# Mutating a minibinder against RusA

The target is the endodeoxyribonuclease RusA.

Target sequence: MISLTIHMVLFSKARPRVTSRGTFMPKDYQDKRKEMLRQIKEQYQGEPLEGPIRLELDVYGEGRADADNIIGAFMDTANKVLWVDDRVSIIPEIQVRWKKAARGSSRWEVRIYPLNCEQEPLF

Starting binder sequence: QQAYEDDDDDFDAYARLNNKAKAVKFTASELEDALGYNDDDNVTYYVDFDDDGNPTFRFNGSGGGSPTEAIARLLRAIMRFRRRNR

All structures and binding effects described here are predicted by computation rather than measured in a laboratory.

## G65A

Binder Gly65, in a loop, makes a backbone hydrogen bond with target Val88. Were the binder to take on G65A, the predicted result would be improved binding. Alanine keeps the bond and rests against Val88, so its methyl group probably adds useful hydrophobic contact. This becomes the working design.

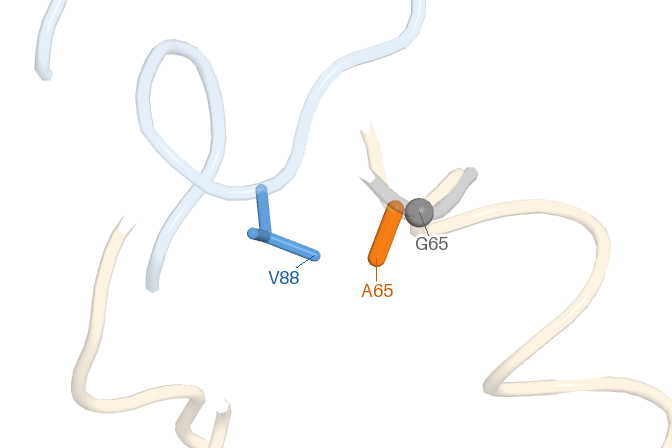
G65A beside target Val88, with the old side chain gray, the new one orange and target residues blue. Only one of the repeated predictions is pictured each time, with dashes for its possible hydrogen bonds; the text follows the consensus of the predictions, so the two can differ.

## T44S

Binder Thr44, on the first strand, has no lasting target contact. Predicted binding strength for T44S seems level with the working design. Serine also stays clear of the target, and Thr44 is kept.

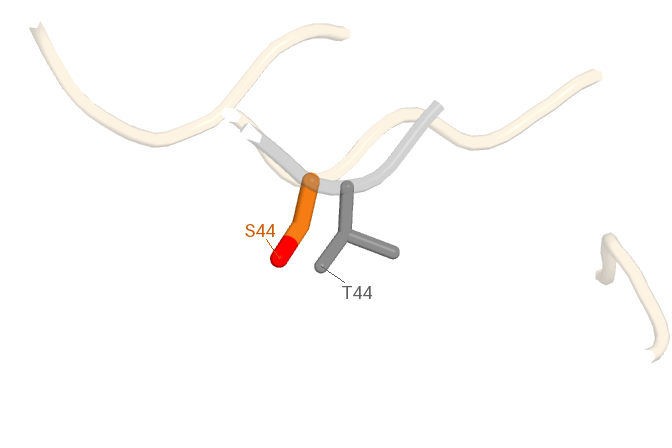
T44S, with no target residue near enough to draw.

## P55M and R58A

On the binder's second strand, Pro55 pairs with the backbone of target Val96, and Arg58 forms a salt bridge with target Glu93. Swapping in P55M and R58A is expected to leave a far weaker binder. The pairing survives, but the pose moves and binder Thr56 leaves target Gln95. Ala58 only grazes Glu93, so the lost salt bridge may contribute.

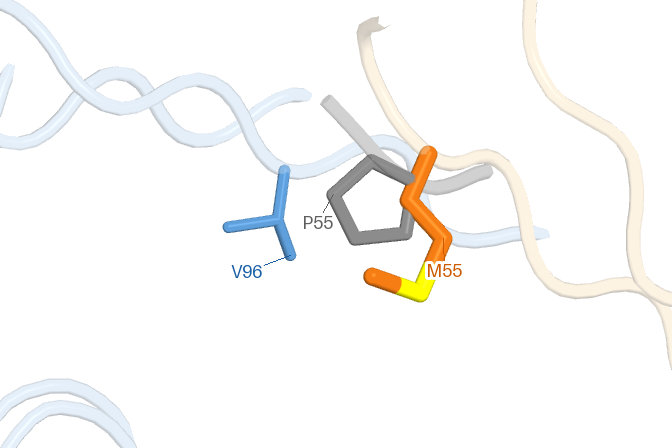
P55M with target Val96.

## D12P, F57L and R58A

Binder Asp12 lies in the first helix, off the interface; Phe57 pairs with the backbone of target Ile94, and Arg58 bridges to target Glu93. Following these mutations, predicted binding is far weaker, with no reliable placement on the target. Proline could disrupt the helix, but the effects cannot be separated.

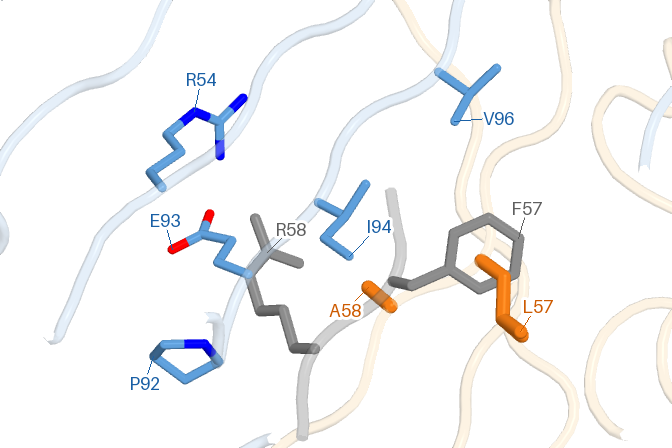
R58A and F57L overlaid on the earlier pose, with target Arg54, Pro92, Glu93, Ile94 and Val96.

## P55M

Here only binder Pro55, the backbone partner of target Val96, changes. The P55M variant is predicted to bind worse. The pairing persists and contacts appear elsewhere, but binder Thr56 again loses target Gln95. The milder drop suggests that R58A added to the earlier loss.

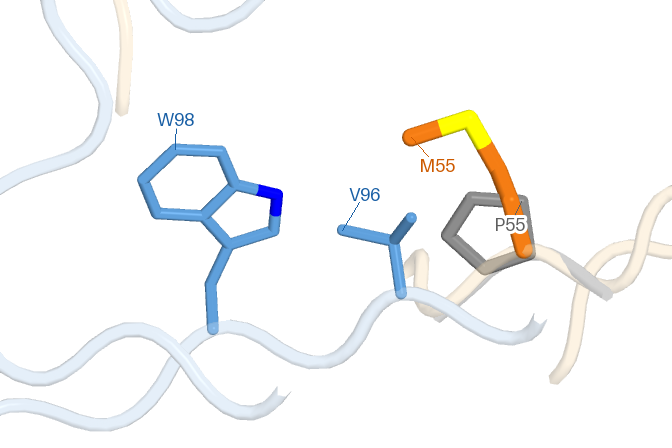
P55M with target Val96 and Trp98.

## R16L, V43N and A65L

Binder Arg16 makes no lasting target contact, while Val43 and Ala65 both touch target Val88. With these mutations, the predicted result is a loss of binding. Leu65 keeps alanine's contacts, Asn43 lets go, and the pose changes. Either the polar asparagine or the bulkier leucine may suit this hydrophobic spot poorly.

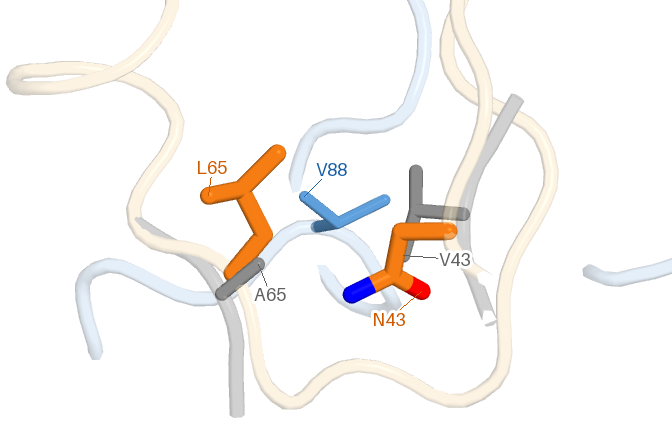
A65L and V43N around target Val88.

## S66A, T68E and I71V

Binder Ser66 and Thr68 hydrogen-bond to target Asp86 where the third helix begins. Thr68 also touches target Met75, and binder Ile71 meets target Ile94. Predicted binding strength for this variant is far below the working design's, and no dependable pose emerges. Plausibly, alanine forfeits a hydrogen bond while glutamate is repelled by target Asp76 and Asp86.

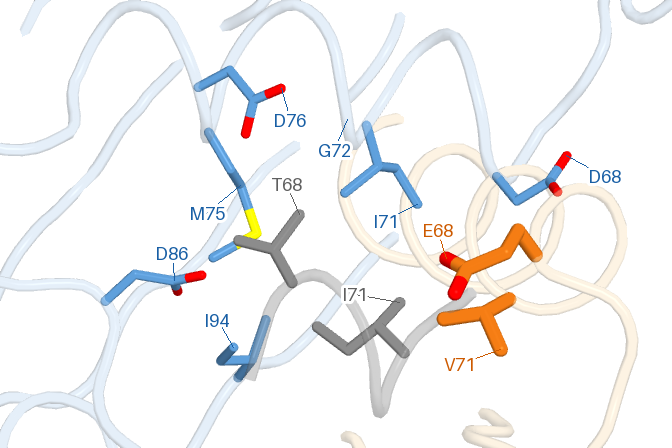
T68E and I71V overlaid on the earlier pose, with target residues including Met75, Asp76, Asp86 and Ile94.

## G53D

Binder Gly53, on the second strand, has no regular target partner. Swapping in G53D is predicted to leave an about equally good binder. Asp53 hydrogen-bonds to target Arg64 through its backbone but forms no salt bridge, and is not retained.

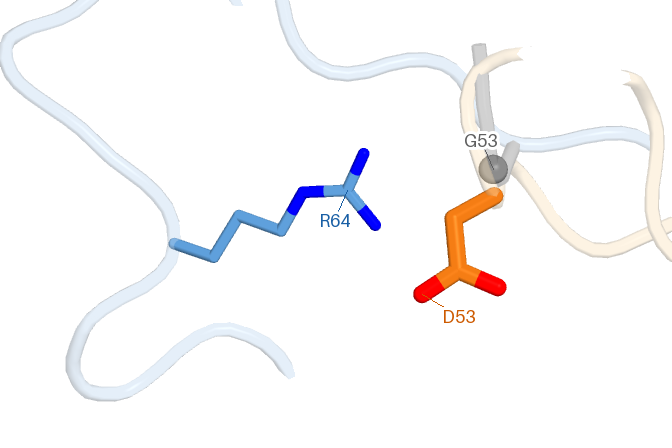
G53D near target Arg64.

## P55M, N60R and A72M

Binder Pro55 pairs with target Val96, Asn60 has no lasting contact, and Ala72 only brushes target Asp68. Following these mutations, the binder is predicted to bind more strongly.

The second strand slides by two residues along the target's strand: Met55 now pairs with target Trp98, and Phe57 with target Val96. Arg60 forms a salt bridge with target Glu93 and touches Phe123, while Met72 reaches target Lys13, Asp68, Asn69 and Gly72. Since P55M alone was unfavorable, its companions probably help support the new alignment. All three enter the working design.

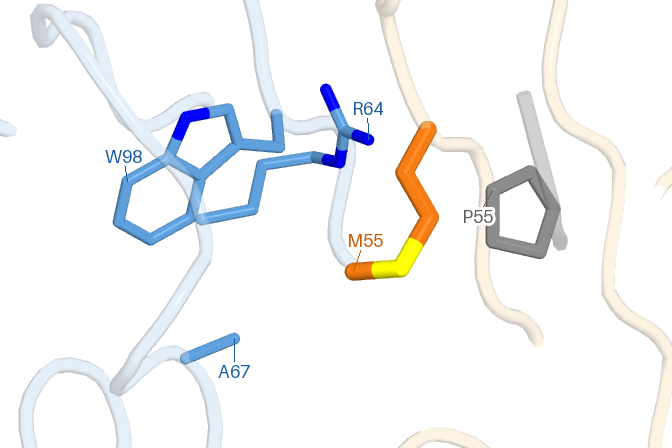
P55M with target Arg64, Ala67 and Trp98, the old binder overlaid on the new pose.

## G53D and T68K

Binder Gly53 now makes a backbone hydrogen bond to target Arg64, while Thr68 touches target Met75 and bonds to Asp86. The G53D and T68K variant is expected to bind better.

Asp53 adds a salt bridge with Arg64. Lys68 gives up threonine's side-chain bond, keeps the backbone bond and the Met75 contact, and bridges to target Asp76, despite target Lys13 nearby. Complementary charges likely explain the gain, though neither mutation is tested alone in this pose. Both are carried forward.

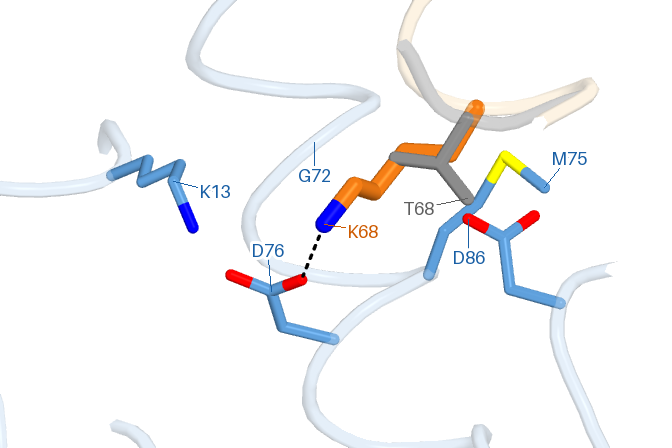
T68K with target Lys13, Gly72, Met75, Asp76 and Asp86.

## T44S, F57L and R58A

Binder Thr44 now touches target Phe123, and Phe57 lies against target Val96. Arg58 hydrogen-bonds to target Gln95 and the Leu122 backbone, and also meets Phe123. Were the binder to take on these mutations, the predicted loss of binding would be large. Ser44 loses contact, Leu57 keeps only its backbone pairing, and Ala58 only Phe123. The smaller side chains apparently cannot span the interface.

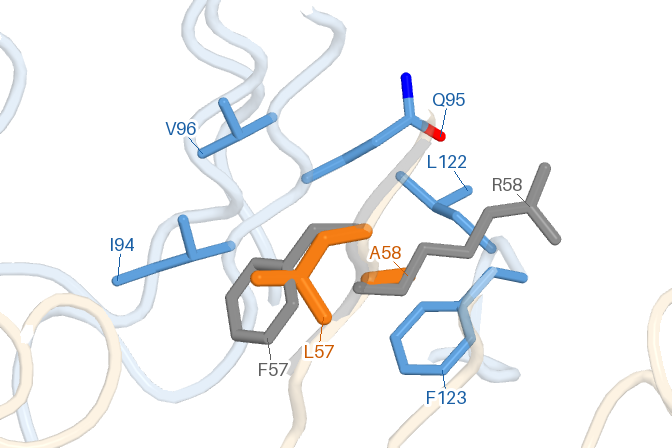
R58A and F57L with target Ile94, Gln95, Val96, Leu122 and Phe123.

## R58A, G64E and P67A

Binder Arg58 holds target Gln95 and Leu122, Gly64 skims target Val88, and Pro67 nestles among target Asp86, Arg87, Val88 and Ile91. Predicted binding strength for this variant is far lower. Glu64 bridges to Arg87 and bonds to target Ser89, but Ala58 loses arginine's hydrogen bonds and Ala67 covers less of the target loop. Those losses may outweigh the new polar contacts.

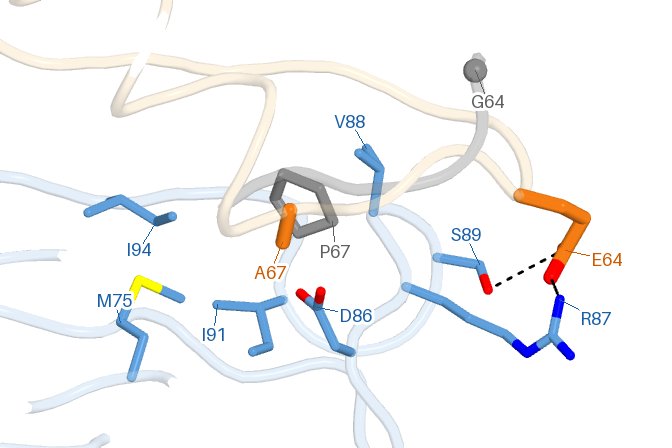
P67A and G64E with target residues including Asp86, Arg87, Val88, Ser89 and Ile91.

## F49V

Binder Phe49, on the first strand, lies against target Arg64. Swapping in F49V is expected to leave a far weaker binder. Valine does not reach Arg64, and the binder also loses its Phe57 packing with target Val96 and its Ala65 bond to target Val88. The aromatic ring may both complement arginine's flat, charged tip and brace the binder's strands.

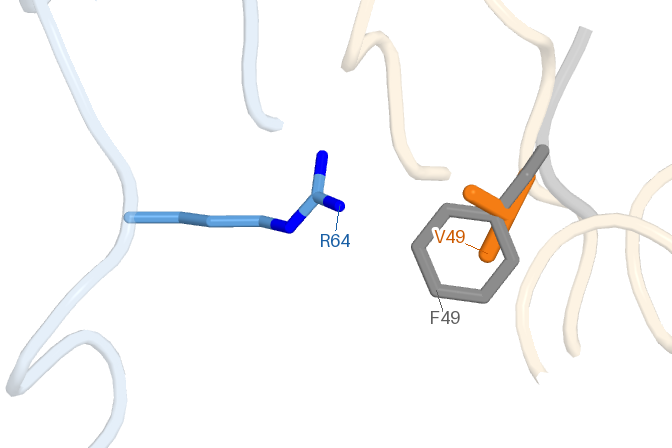
F49V near target Arg64.

## R60S, P67A and M79E

Binder Arg60 bridges to target Glu93, Pro67 fits the target loop around Val88, and Met79, in the third helix, touches target Arg64. Following these mutations, computed binding is much weaker. Ser60 loses the salt bridge, Ala67 loses Arg87, and Glu79 fails to engage Arg64 despite its opposite charge. Binder Phe49 also leaves Arg64, so the damage is probably spread across several sites.

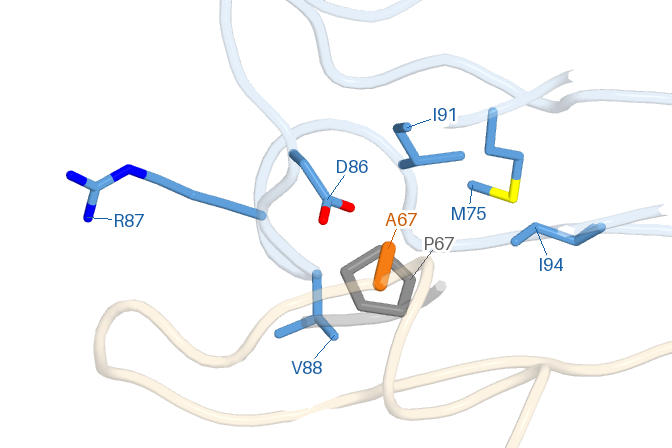
P67A with target Met75, Asp86, Arg87, Val88, Ile91 and Ile94.

## M55Y and R86V

Binder Met55 pairs with and leans against target Trp98, while binder Arg86 sits near the like charge of target Arg64. This variant is predicted to bind far worse. Val86 removes that charge, and Tyr55 keeps Trp98 while adding Arg64. However, binder Asp53 loses its salt bridge and Arg58 releases target Leu122. The rigid ring may crowd Arg64, though R86V could also be responsible.

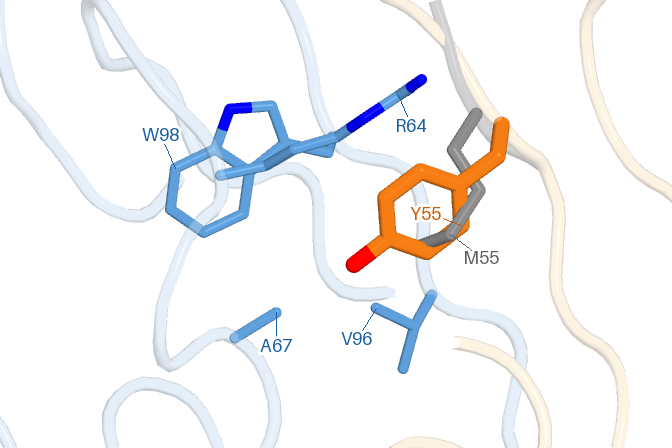
M55Y with target Arg64, Ala67, Val96 and Trp98.

## F49V and R58A

Binder Phe49 touches target Arg64, and Arg58 bonds to target Gln95 and Leu122. With both mutations, the predicted result is a large loss of binding. Val49 makes no lasting contact, Ala58 loses the hydrogen bonds, and Met55 slips back to target Val96. Losing Phe49 could suffice, given its effect alone.

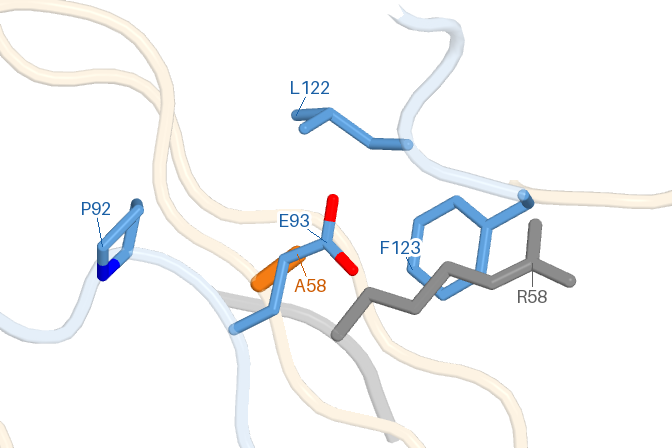
R58A with target Pro92, Glu93, Leu122 and Phe123, the old binder overlaid on the new pose.

## G61A

Binder Gly61 pairs with the backbone of target Pro92. Predicted binding strength for G61A seems level with the working design. Alanine keeps the pairing and touches target Val88, perhaps offset by lost bonds from binder Ala65 to Val88 and Arg58 to target Leu122. Glycine stays.

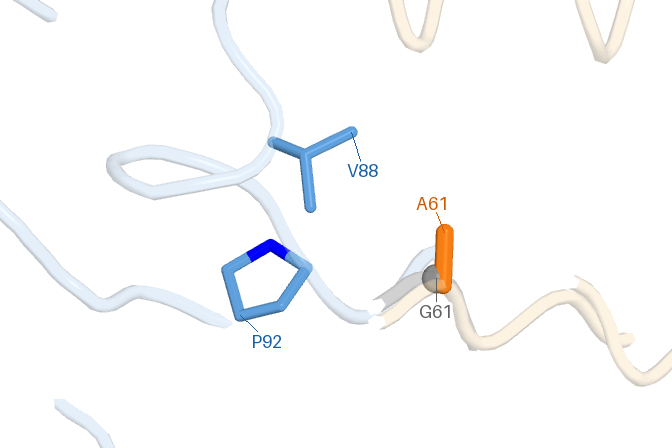
G61A with target Val88 and Pro92.

## Y45R, M55A and R60Q

Binder Tyr45 lightly touches target Phe123, Met55 lies against target Trp98, and Arg60 bridges to target Glu93. Swapping in these mutations is predicted to leave a far weaker binder, with no trustworthy pose. Removing methionine's bulk and arginine's charge may loosen the strand at both ends, though Y45R could contribute.

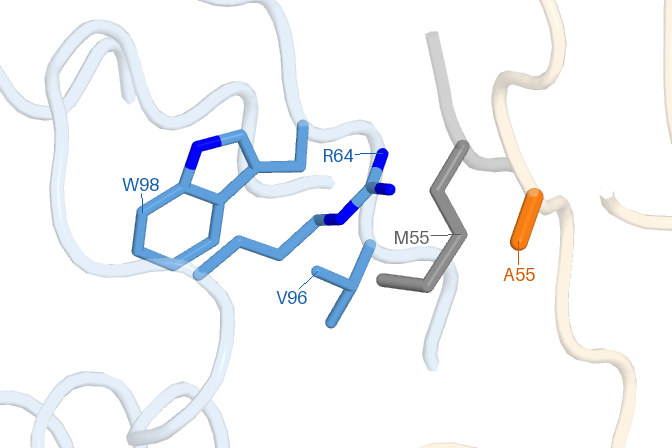
M55A overlaid on the earlier pose, with target Arg64, Val96 and Trp98.

## The best design and what the predictions favor

The best design carries G53D, P55M, N60R, G65A, T68K and A72M. It has a confidently modelled interface and is predicted to bind far better than the start.

Final sequence: QQAYEDDDDDFDAYARLNNKAKAVKFTASELEDALGYNDDDNVTYYVDFDDDDNMTFRFRGSGGASPKEAIMRLLRAIMRFRRRNR

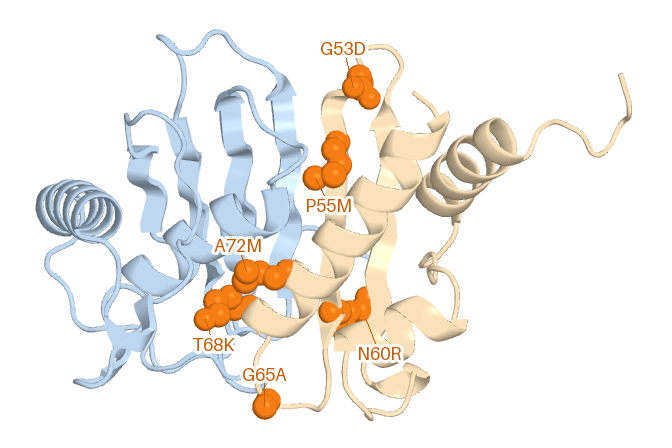
The final complex, target pale blue and binder pale orange, with changed side chains as orange spheres.

The predictions favor a binder strand paired with the target from Pro92 to Trp98, presenting flexible, hydrophobic Met55 to Trp98 and aromatic Phe57 and Phe59 to Val96 and Ile94. Long arginines at binder positions 58 and 60 reach target Gln95, Glu93 and the C-terminal tail. Target Arg64 is best met by aromatic Phe49, acidic Asp53 and nonpolar Met79.

At the target loop around Val88, they favor small Ala65, hydrogen-bonding Ser66 and compact Pro67. On the binder's adjoining helix, positive Lys68 suits target Asp76, and Met72 reaches target Asp68 and Gly72.

They most clearly disfavor shrinking binder Phe49. On evidence from combined mutations, they also argue against shortening Arg58 or Arg60, replacing Pro67, and placing an acid at position 68 or tyrosine at 55.